# Mutational analysis of a nanobody designed against a PqqD family protein

Target, a PqqD family protein from Flavobacterium: MKFKITVPAGYQVKNYGNDNLDINVILENKEIFFATLFTTNNIKMLLERDESAFFWAHTMVILKDLKKETIKKFVQEAIDSESLEAIFYKIGNLGQTKGYPSKFEKITDFSNKSE

Starting nanobody binder, numbered sequentially along the chain: QVQLQESGGGLVQAGGSLRLSCAASERISSFKSVGWFRQGPGKEREFAAAIIRLTDRTYYADSVKGRFTISRDNDKNTVYLQMNSLKPDDTAVYYCAAQLLSRLGLAVYEEVYDYWGQGTQVTVSS

Computed backbone of the complex, before any changes:
Amino acid sequence: MKFKITVPAGYQVKNYGNDNLDINVILENKEIFFATLFTTNNIKMLLERDESAFFWAHTMVILKDLKKETIKKFVQEAIDSESLEAIFYKIGNLGQTKGYPSKFEKITDFSNKSE
Amino acid sequence: QVQLQESGGGLVQAGGSLRLSCAASERISSFKSVGWFRQGPGKEREFAAAIIRLTDRTYYADSVKGRFTISRDNDKNTVYLQMNSLKPDDTAVYYCAAQLLSRLGLAVYEEVYDYWGQGTQVTVSS
Repeated sequence: MKFKITVPAGYQVKNYGNDNLDINVILENKEIFFATLFTTNNIKMLLERDESAFFWAHTMVILKDLKKETIKKFVQEAIDSESLEAIFYKIGNLGQTKGYPSKFEKITDFSNKSE
Repeated sequence: QVQLQESGGGLVQAGGSLRLSCAASERISSFKSVGWFRQGPGKEREFAAAIIRLTDRTYYADSVKGRFTISRDNDKNTVYLQMNSLKPDDTAVYYCAAQLLSRLGLAVYEEVYDYWGQGTQVTVSS
């Protein structure tokens, strides 16, 4: 299954090893999935900021770093292992979910953009 | 019911600065994100900036990056948009919006925002 990854407009990498990021995974069949990616250092920093005994987020995934290659490898593995719906939350489908692009072909894939 | 009230708009000369405020009737901790959208004359409303409450991650439209800064003050239940180096193209009605914690989706899309303010006019003269 072909897929594309999108990130919020205006995303700029602060530190690949200490960051968080909301993403969509969009499949060629038009399904739209959502998750929030974190690095362990970022979670540690946020727990300390809030002096909190716990950390949680909807559809939370922890990666070693938020380099495009790492994100792409993770998403590919989730698809190949048929784990996408267990890890991500399905928001809806292109053409039926308002606010999202209508056609898969018109989507710019974040994971294939030059840095 | 959540109410959002924008303030700080006005007339400013190109190159000037303004700070917009968005006061919320409920704690900011009730939201996933707070965003600013803008609608210029004859244009569709577009994303300008957002802040994610949990992480303080900020996002900016390319057209405002480096010039606008979004921030929050939890004690005052207020989100700010500091706008510097203003250009005539920044002339728009600016809307504050809030995304509920339960609403999933990217904060740059207006459809994920559950509550909206009435808007405040910013006019940048040449």

All structures and binding effects below are computed and would need experimental confirmation.

## Step 1. Binder position 57

The first mutation is arginine 57 to aspartate, in CDR2. The arginine forms a salt bridge with target Asp19, packs against Tyr11 and hydrogen-bonds to the backbone of Gln12 and Asn20. The change is predicted to be strongly affinity-reducing, and the starting design remains the current lead. The variant cannot be placed reliably, but charge reversal beside Asp19 plausibly turns attraction into repulsion.

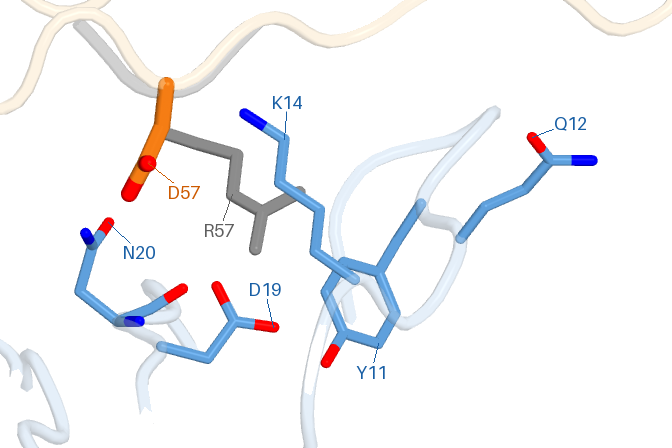
Arginine 57 to aspartate, overlaid on the earlier pose near target Tyr11, Asp19 and Asn20, with the old side chain gray, the new one orange and target residues blue. The close-ups each come from a single predicted structure, whose polar contacts are dashed; the discussion ignores those that don't recur across predictions.

## Step 2. Binder position 106

In CDR3, leucine 106 to histidine replaces a side chain lying against target Pro8, Asp22, Ile23, Asn24 and Phe34. Per the model, this probably lowers affinity sharply. No dependable binding geometry emerges; a flat, polar ring may be a poor substitute for leucine here.

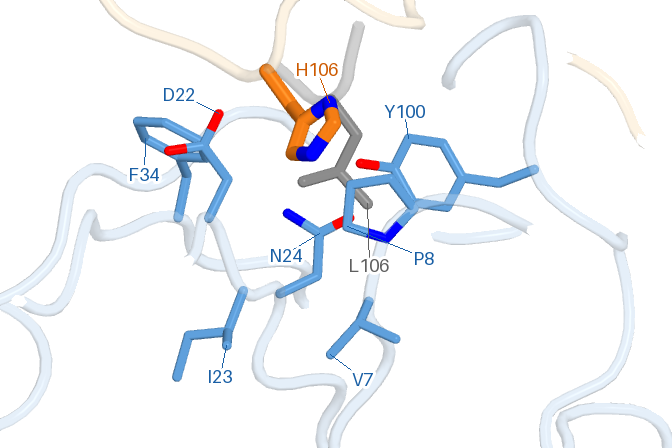
Leucine 106 to histidine, with target Pro8, Asn24 and Phe34.

## Step 3. Binder position 54

Leucine 54 to phenylalanine alters a CDR2 residue that rests on target Phe55 and hydrogen-bonds through its backbone to Arg49. Predicted binding is much weaker than in the current lead. The variant's placement is uncertain, so no contact explains the loss, although the ring may be too bulky.

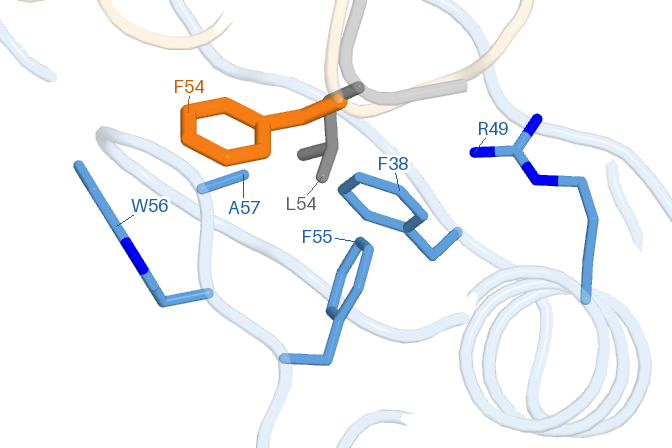
Leucine 54 to phenylalanine, with target Arg49 and Phe55.

## Step 4. Binder positions 53, 101 and 106

This step combines arginine 53 to lysine, leucine 101 to arginine and leucine 106 to isoleucine. The first two original residues only graze target Arg49 and His58, respectively, while Leu106 occupies its site by Pro8 and Phe34. The combination is computed to be affinity-reducing. It yields no trustworthy pose, and the individual effects cannot be separated.

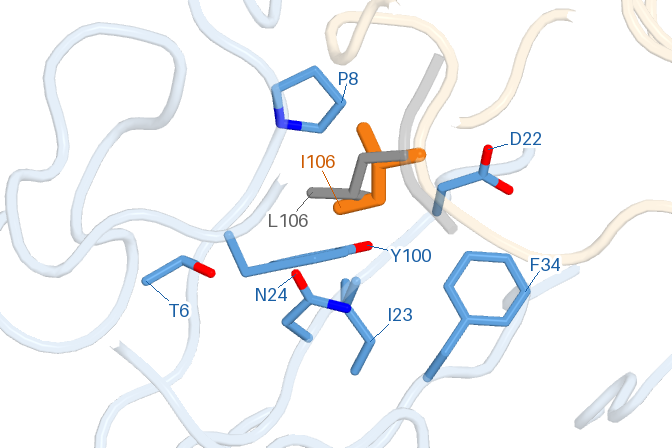
Leucine 106 to isoleucine, with target Pro8, Ile23 and Phe34.

## Step 5. Binder position 108

Valine 108 to histidine changes a CDR3 residue packed against target Pro8 and Ala9. Per the model, it probably boosts affinity greatly, and the variant becomes the current lead.

His108 keeps that packing and adds a hydrogen bond to the Ala9 backbone, which valine's side chain cannot make and which likely contributes to the gain. Binder Phe47 now reaches target Ala9 and binder Leu106 reaches target Thr6, while binder Lys65 leaves target Gln12.

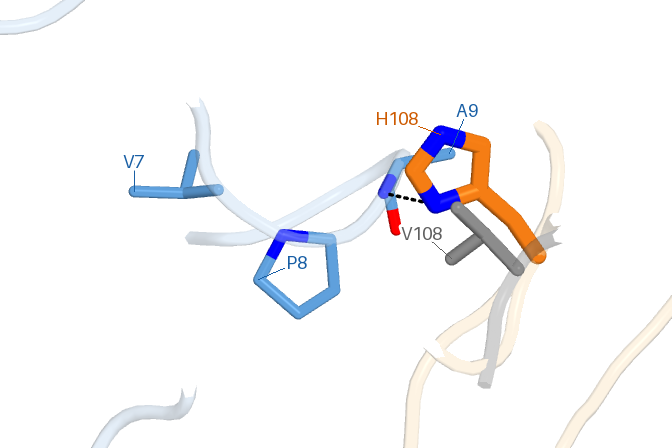
Valine 108 to histidine, with target Val7, Pro8 and Ala9.

## Step 6. Binder positions 57, 102 and 104

The mutations are arginine 57 to lysine, serine 102 to aspartate and leucine 104 to phenylalanine. Arg57 engages target Tyr11, Gln12 and Asp19 but lies near the like-charged Lys14. Ser102 has no persistent partner, and Leu104 contacts target Phe34, His58 and Tyr89. Modelled binding is stronger than in the current lead, so all three are carried forward.

Lys57 retains the Tyr11 packing and Asp19 salt bridge, hydrogen-bonds to the Asn20 backbone instead of Gln12, and avoids Lys14. Asp102 brushes target His58, and Phe104 keeps the leucine's partners. Reduced repulsion or better aromatic packing could account for the gain, but neither is isolated.

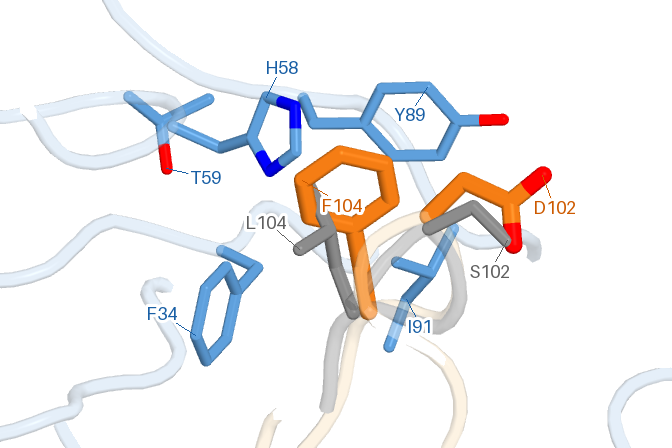
Leucine 104 to phenylalanine and serine 102 to aspartate, with target Phe34, His58 and Tyr89.

## Step 7. Binder position 106

Leucine 106 to aspartate replaces a residue that now spans target Thr6, Val7, Pro8, Asp22, Ile23, Asn24 and Phe34. The predicted effect is strongly affinity-reducing. Asp106 hydrogen-bonds to Asn24 but packs only on Pro8, and binder Phe47 loses target Ala9. The polar contact probably cannot repay the lost packing and the negative charge near target Asp22.

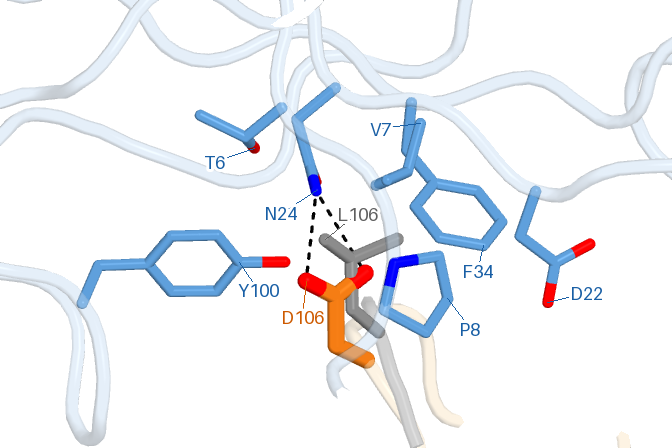
Leucine 106 to aspartate, with target Pro8, Asp22 and Asn24.

## Step 8. Binder positions 101, 106 and 111

Leucine 101 to threonine, leucine 106 to phenylalanine and glutamate 111 to aspartate are made together. The Leu101 backbone hydrogen-bonds to target His58, Leu106 fills the site between target Pro8 and Phe34, and Glu111 lies against target Lys98 and Gly99. Per the model, the set probably lowers affinity.

Thr101 and Phe106 preserve their contacts, while Asp111 loses Gly99. Binder Lys57 and Tyr109 gain interactions with target Asn20 and Gly99, respectively, but the salt bridge from binder Lys32 to target Asp22 disappears, as does the Phe47 contact. The larger Phe106 may displace its neighbors, though any of the mutations could be responsible.

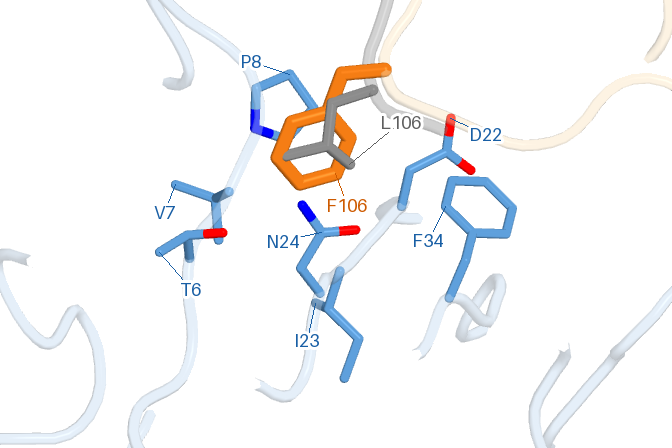
Leucine 106 to phenylalanine, with target Pro8, Asp22 and Phe34.

## Step 9. Binder positions 59, 105 and 108

This step introduces tyrosine 59 to glutamine, glycine 105 to aspartate and histidine 108 to lysine. Tyr59 packs against target Pro8 and Tyr11, Gly105 skims target Phe34, Ile91 and Tyr100, and His108 holds target Pro8 and Ala9. The variant is expected to bind far more weakly than the current lead.

The binder shifts, with Asp105 against Pro8 and Gln59 and Lys108 scarcely reaching the target. New contacts include a salt bridge from binder Glu111 to target Lys98, but hydrogen bonds to target Ala9, Gly10 and Arg49 are lost. Removing the rings around Pro8 may loosen the interface, although the aspartate could also contribute.

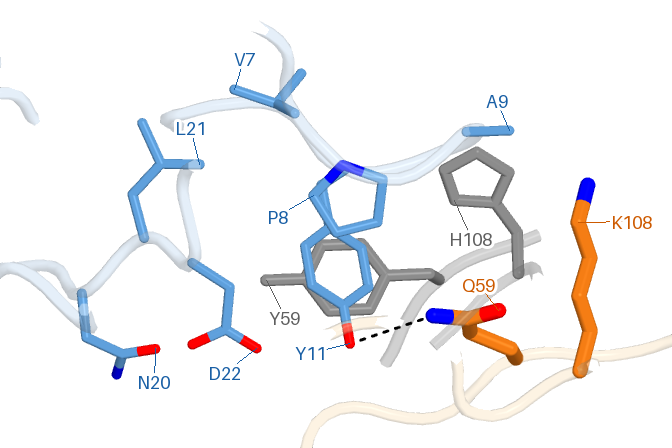
Tyrosine 59 to glutamine and histidine 108 to lysine, with target Pro8, Ala9 and Tyr11.

## Step 10. Binder position 106

Leucine 106 to glutamate alters the residue bridging target Thr6 to Pro8, Asp22 to Asn24, and Phe34. It is modelled as a strongly affinity-reducing change. Glu106 hydrogen-bonds to Thr6 and the Val7 backbone but gives up Asp22, Ile23 and Phe34. As with aspartate, new hydrogen bonds seem unable to replace nonpolar packing.

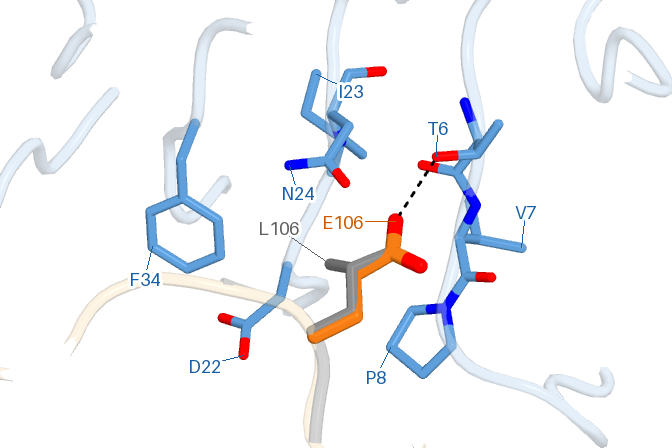
Leucine 106 to glutamate, with target Thr6, Val7 and Phe34.

## Step 11. Binder positions 54, 55 and 105

Leucine 54 to phenylalanine is combined with threonine 55 to glutamate and glycine 105 to phenylalanine. Leu54 rests on target Phe55, and Thr55 on target Asn20, Phe38 and Leu46; both backbones hydrogen-bond to target Arg49. Gly105 makes only glancing contact. Per the model, affinity probably falls steeply.

Both new rings pack widely, Phe54 reaching target Phe38 and Ala57, and Phe105 target Ile91 and Tyr100. Glu55 hydrogen-bonds to target Asn42 but approaches the like-charged Asp19. Target Arg49 loses its bond to binder position 54 and its salt bridge with binder Asp56, and binder Leu106 leaves target Phe34. Added bulk and charge together appear to disrupt existing anchors.

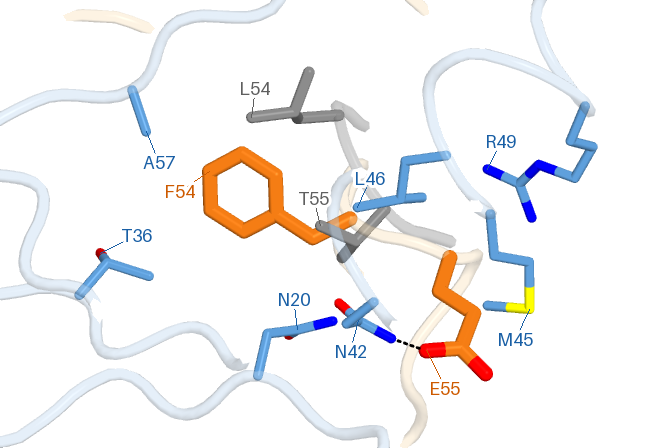
Leucine 54 to phenylalanine and threonine 55 to glutamate, with target Asn20, Asn42 and Arg49.

## Step 12. Binder position 101

Leucine 101 to isoleucine changes a residue whose backbone hydrogen-bonds to target His58. Predicted binding is about as strong as in the current lead, which is retained. The hydrogen bond persists, although binder Glu111 loses target Gly99. A main-chain contact is plausibly indifferent to so conservative a swap.

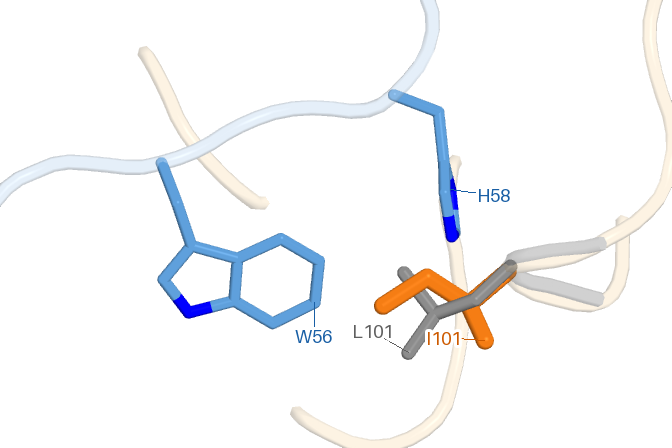
Leucine 101 to isoleucine, with target Trp56 and His58.

## Step 13. Binder position 106

Leucine 106 to tryptophan enlarges the side chain seated among target Pro8, Asp22, Ile23 and Phe34. The computed effect is strongly affinity-reducing. Trp106 keeps Pro8 and Phe34 but loses Asp22 and Ile23. Binder Lys32, Phe47 and Thr55 also lose their links to target Asp22, Ala9 and Arg49, respectively, suggesting that the indole wedges the surfaces apart.

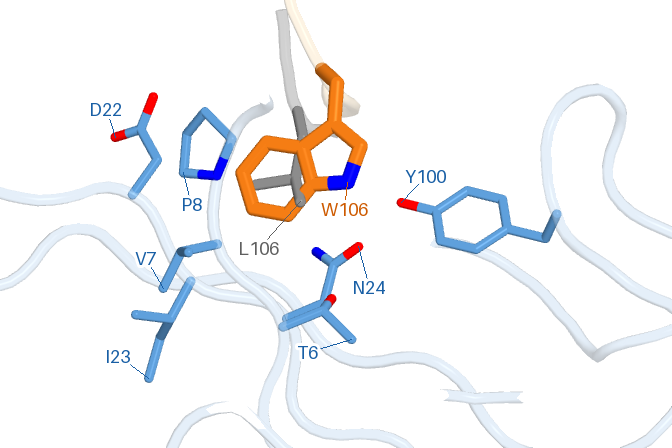
Leucine 106 to tryptophan, with target Pro8, Asp22 and Ile23.

## Step 14. Binder position 54

Leucine 54 to phenylalanine is made alone on the current lead, where the leucine contacts target Phe55 and Arg49. Per the model, it probably lowers affinity. Phe54 keeps both interactions and extends to target Trp56, Ala57 and His58. These contacts do not explain the decline, which shows that touching more of the target need not help.

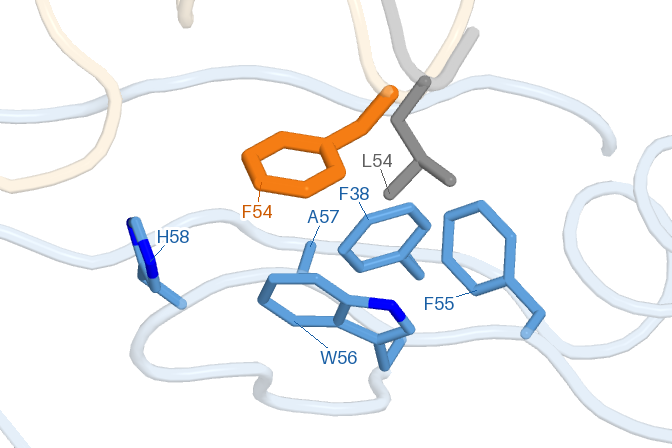
Leucine 54 to phenylalanine, with target Phe55, Trp56 and His58.

## Step 15. Binder position 106

Leucine 106 to valine shortens the side chain that extends from target Thr6 to Phe34. Binding is predicted to be much weaker than in the current lead. Val106 retains target Pro8, Asp22, Ile23 and Phe34 but no longer reaches Thr6, Val7 or Asn24, and binder Glu111 loses target Gly99. Nonpolar character apparently does not suffice without leucine's length and shape.

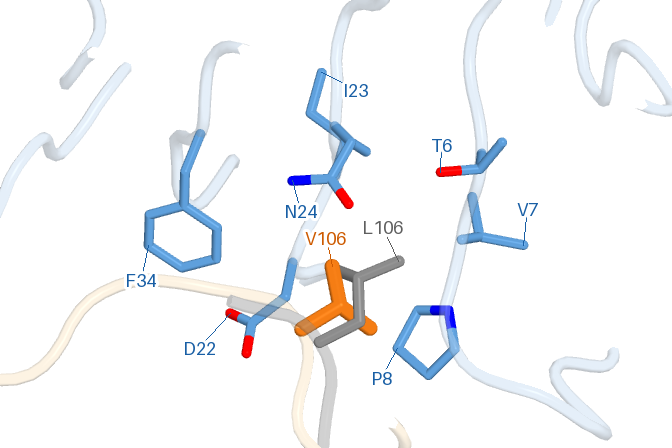
Leucine 106 to valine, with target Thr6, Val7 and Asn24.

## Step 16. Binder positions 54, 101 and 104

The mutations are leucine 54 to phenylalanine, leucine 101 to glutamine and phenylalanine 104 to valine. Leu54 contacts target Phe55 and Arg49, Leu101 bonds to target His58, and Phe104 packs on target Phe34, His58 and Tyr89. The combination is predicted to be strongly affinity-reducing.

Phe54 and Val104 keep their partners, while Gln101 trades the His58 bond for packing on target Trp56. Binder Thr55 loses target Phe38, and binder Glu111 loses target Gly99. The drop exceeds that for Phe54 alone, so the missing bond or the smaller Val104 probably adds to it.

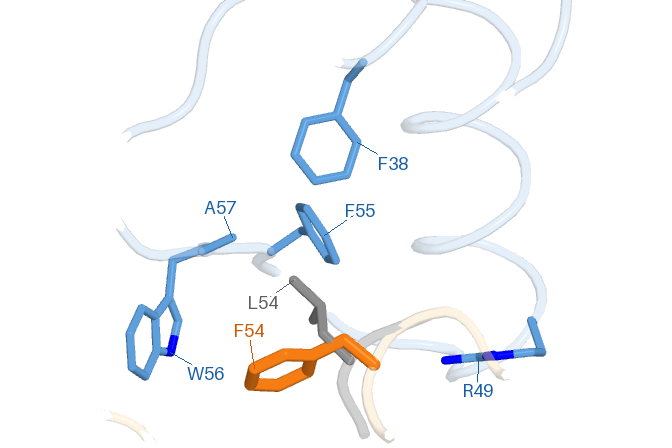
Leucine 54 to phenylalanine, with target Phe38, Arg49 and Phe55.

## Step 17. Binder position 109

Tyrosine 109 to isoleucine replaces a CDR3 residue lying against target Gly99 and Tyr100. Per the model, it probably boosts affinity, and the variant becomes the current lead. Ile109 has the same partners, so the contacts leave the gain unexplained; a compact aliphatic side chain may simply fit this loop better.

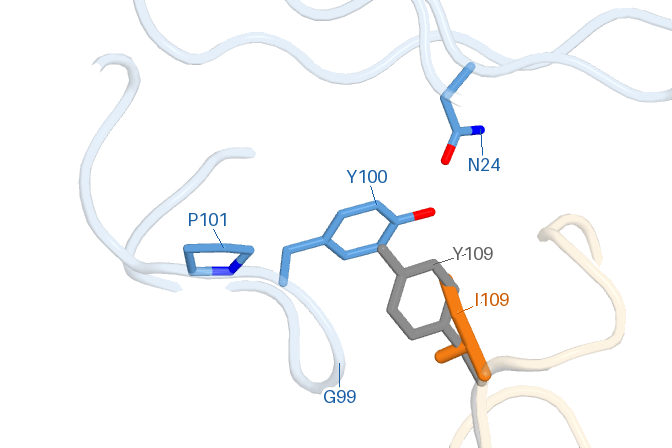
Tyrosine 109 to isoleucine, with target Gly99 and Tyr100.

## Final design and the target's preferences

The best design carries arginine 57 to lysine, serine 102 to aspartate, leucine 104 to phenylalanine, valine 108 to histidine and tyrosine 109 to isoleucine. Its interface is modelled with confidence, and its predicted binding is far stronger than that of the starting design.

Final sequence: QVQLQESGGGLVQAGGSLRLSCAASERISSFKSVGWFRQGPGKEREFAAAIIRLTDKTYYADSVKGRFTISRDNDKNTVYLQMNSLKPDDTAVYYCAAQLLDRFGLAHIEEVYDYWGQGTQVTVSS

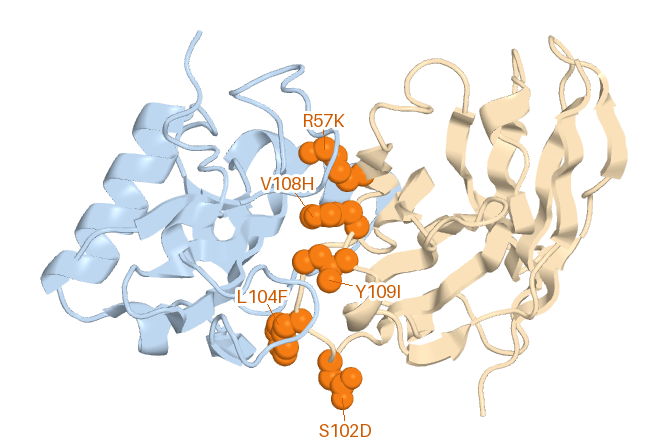
The final complex, with the target pale blue, the binder pale orange and side chains differing from the start as orange spheres.

The predictions favor leucine at binder position 106, between target Pro8 and Phe34, where shorter, bulkier and polar replacements all fare worse. They favor histidine at 108, which both packs on and hydrogen-bonds to target Ala9, with binder Tyr59 retained against target Pro8 and Tyr11. Position 57 suits a positive charge facing target Asp19, and position 109 suits isoleucine against target Gly99 and Tyr100. Phe104 fits among target Phe34, His58 and Tyr89, although its benefit, like that of Lys57 and Asp102, is seen only in combination. Position 101 accepts leucine or isoleucine.

The predictions also favor preserving the salt bridges from binder Lys32 and Asp56 to target Asp22 and Arg49, along with the backbone bonds from binder Leu54 and Thr55 to Arg49. They argue against acidic side chains near target Asp19 or Asp22, phenylalanine at binder position 54, and new contacts gained at the expense of established ones.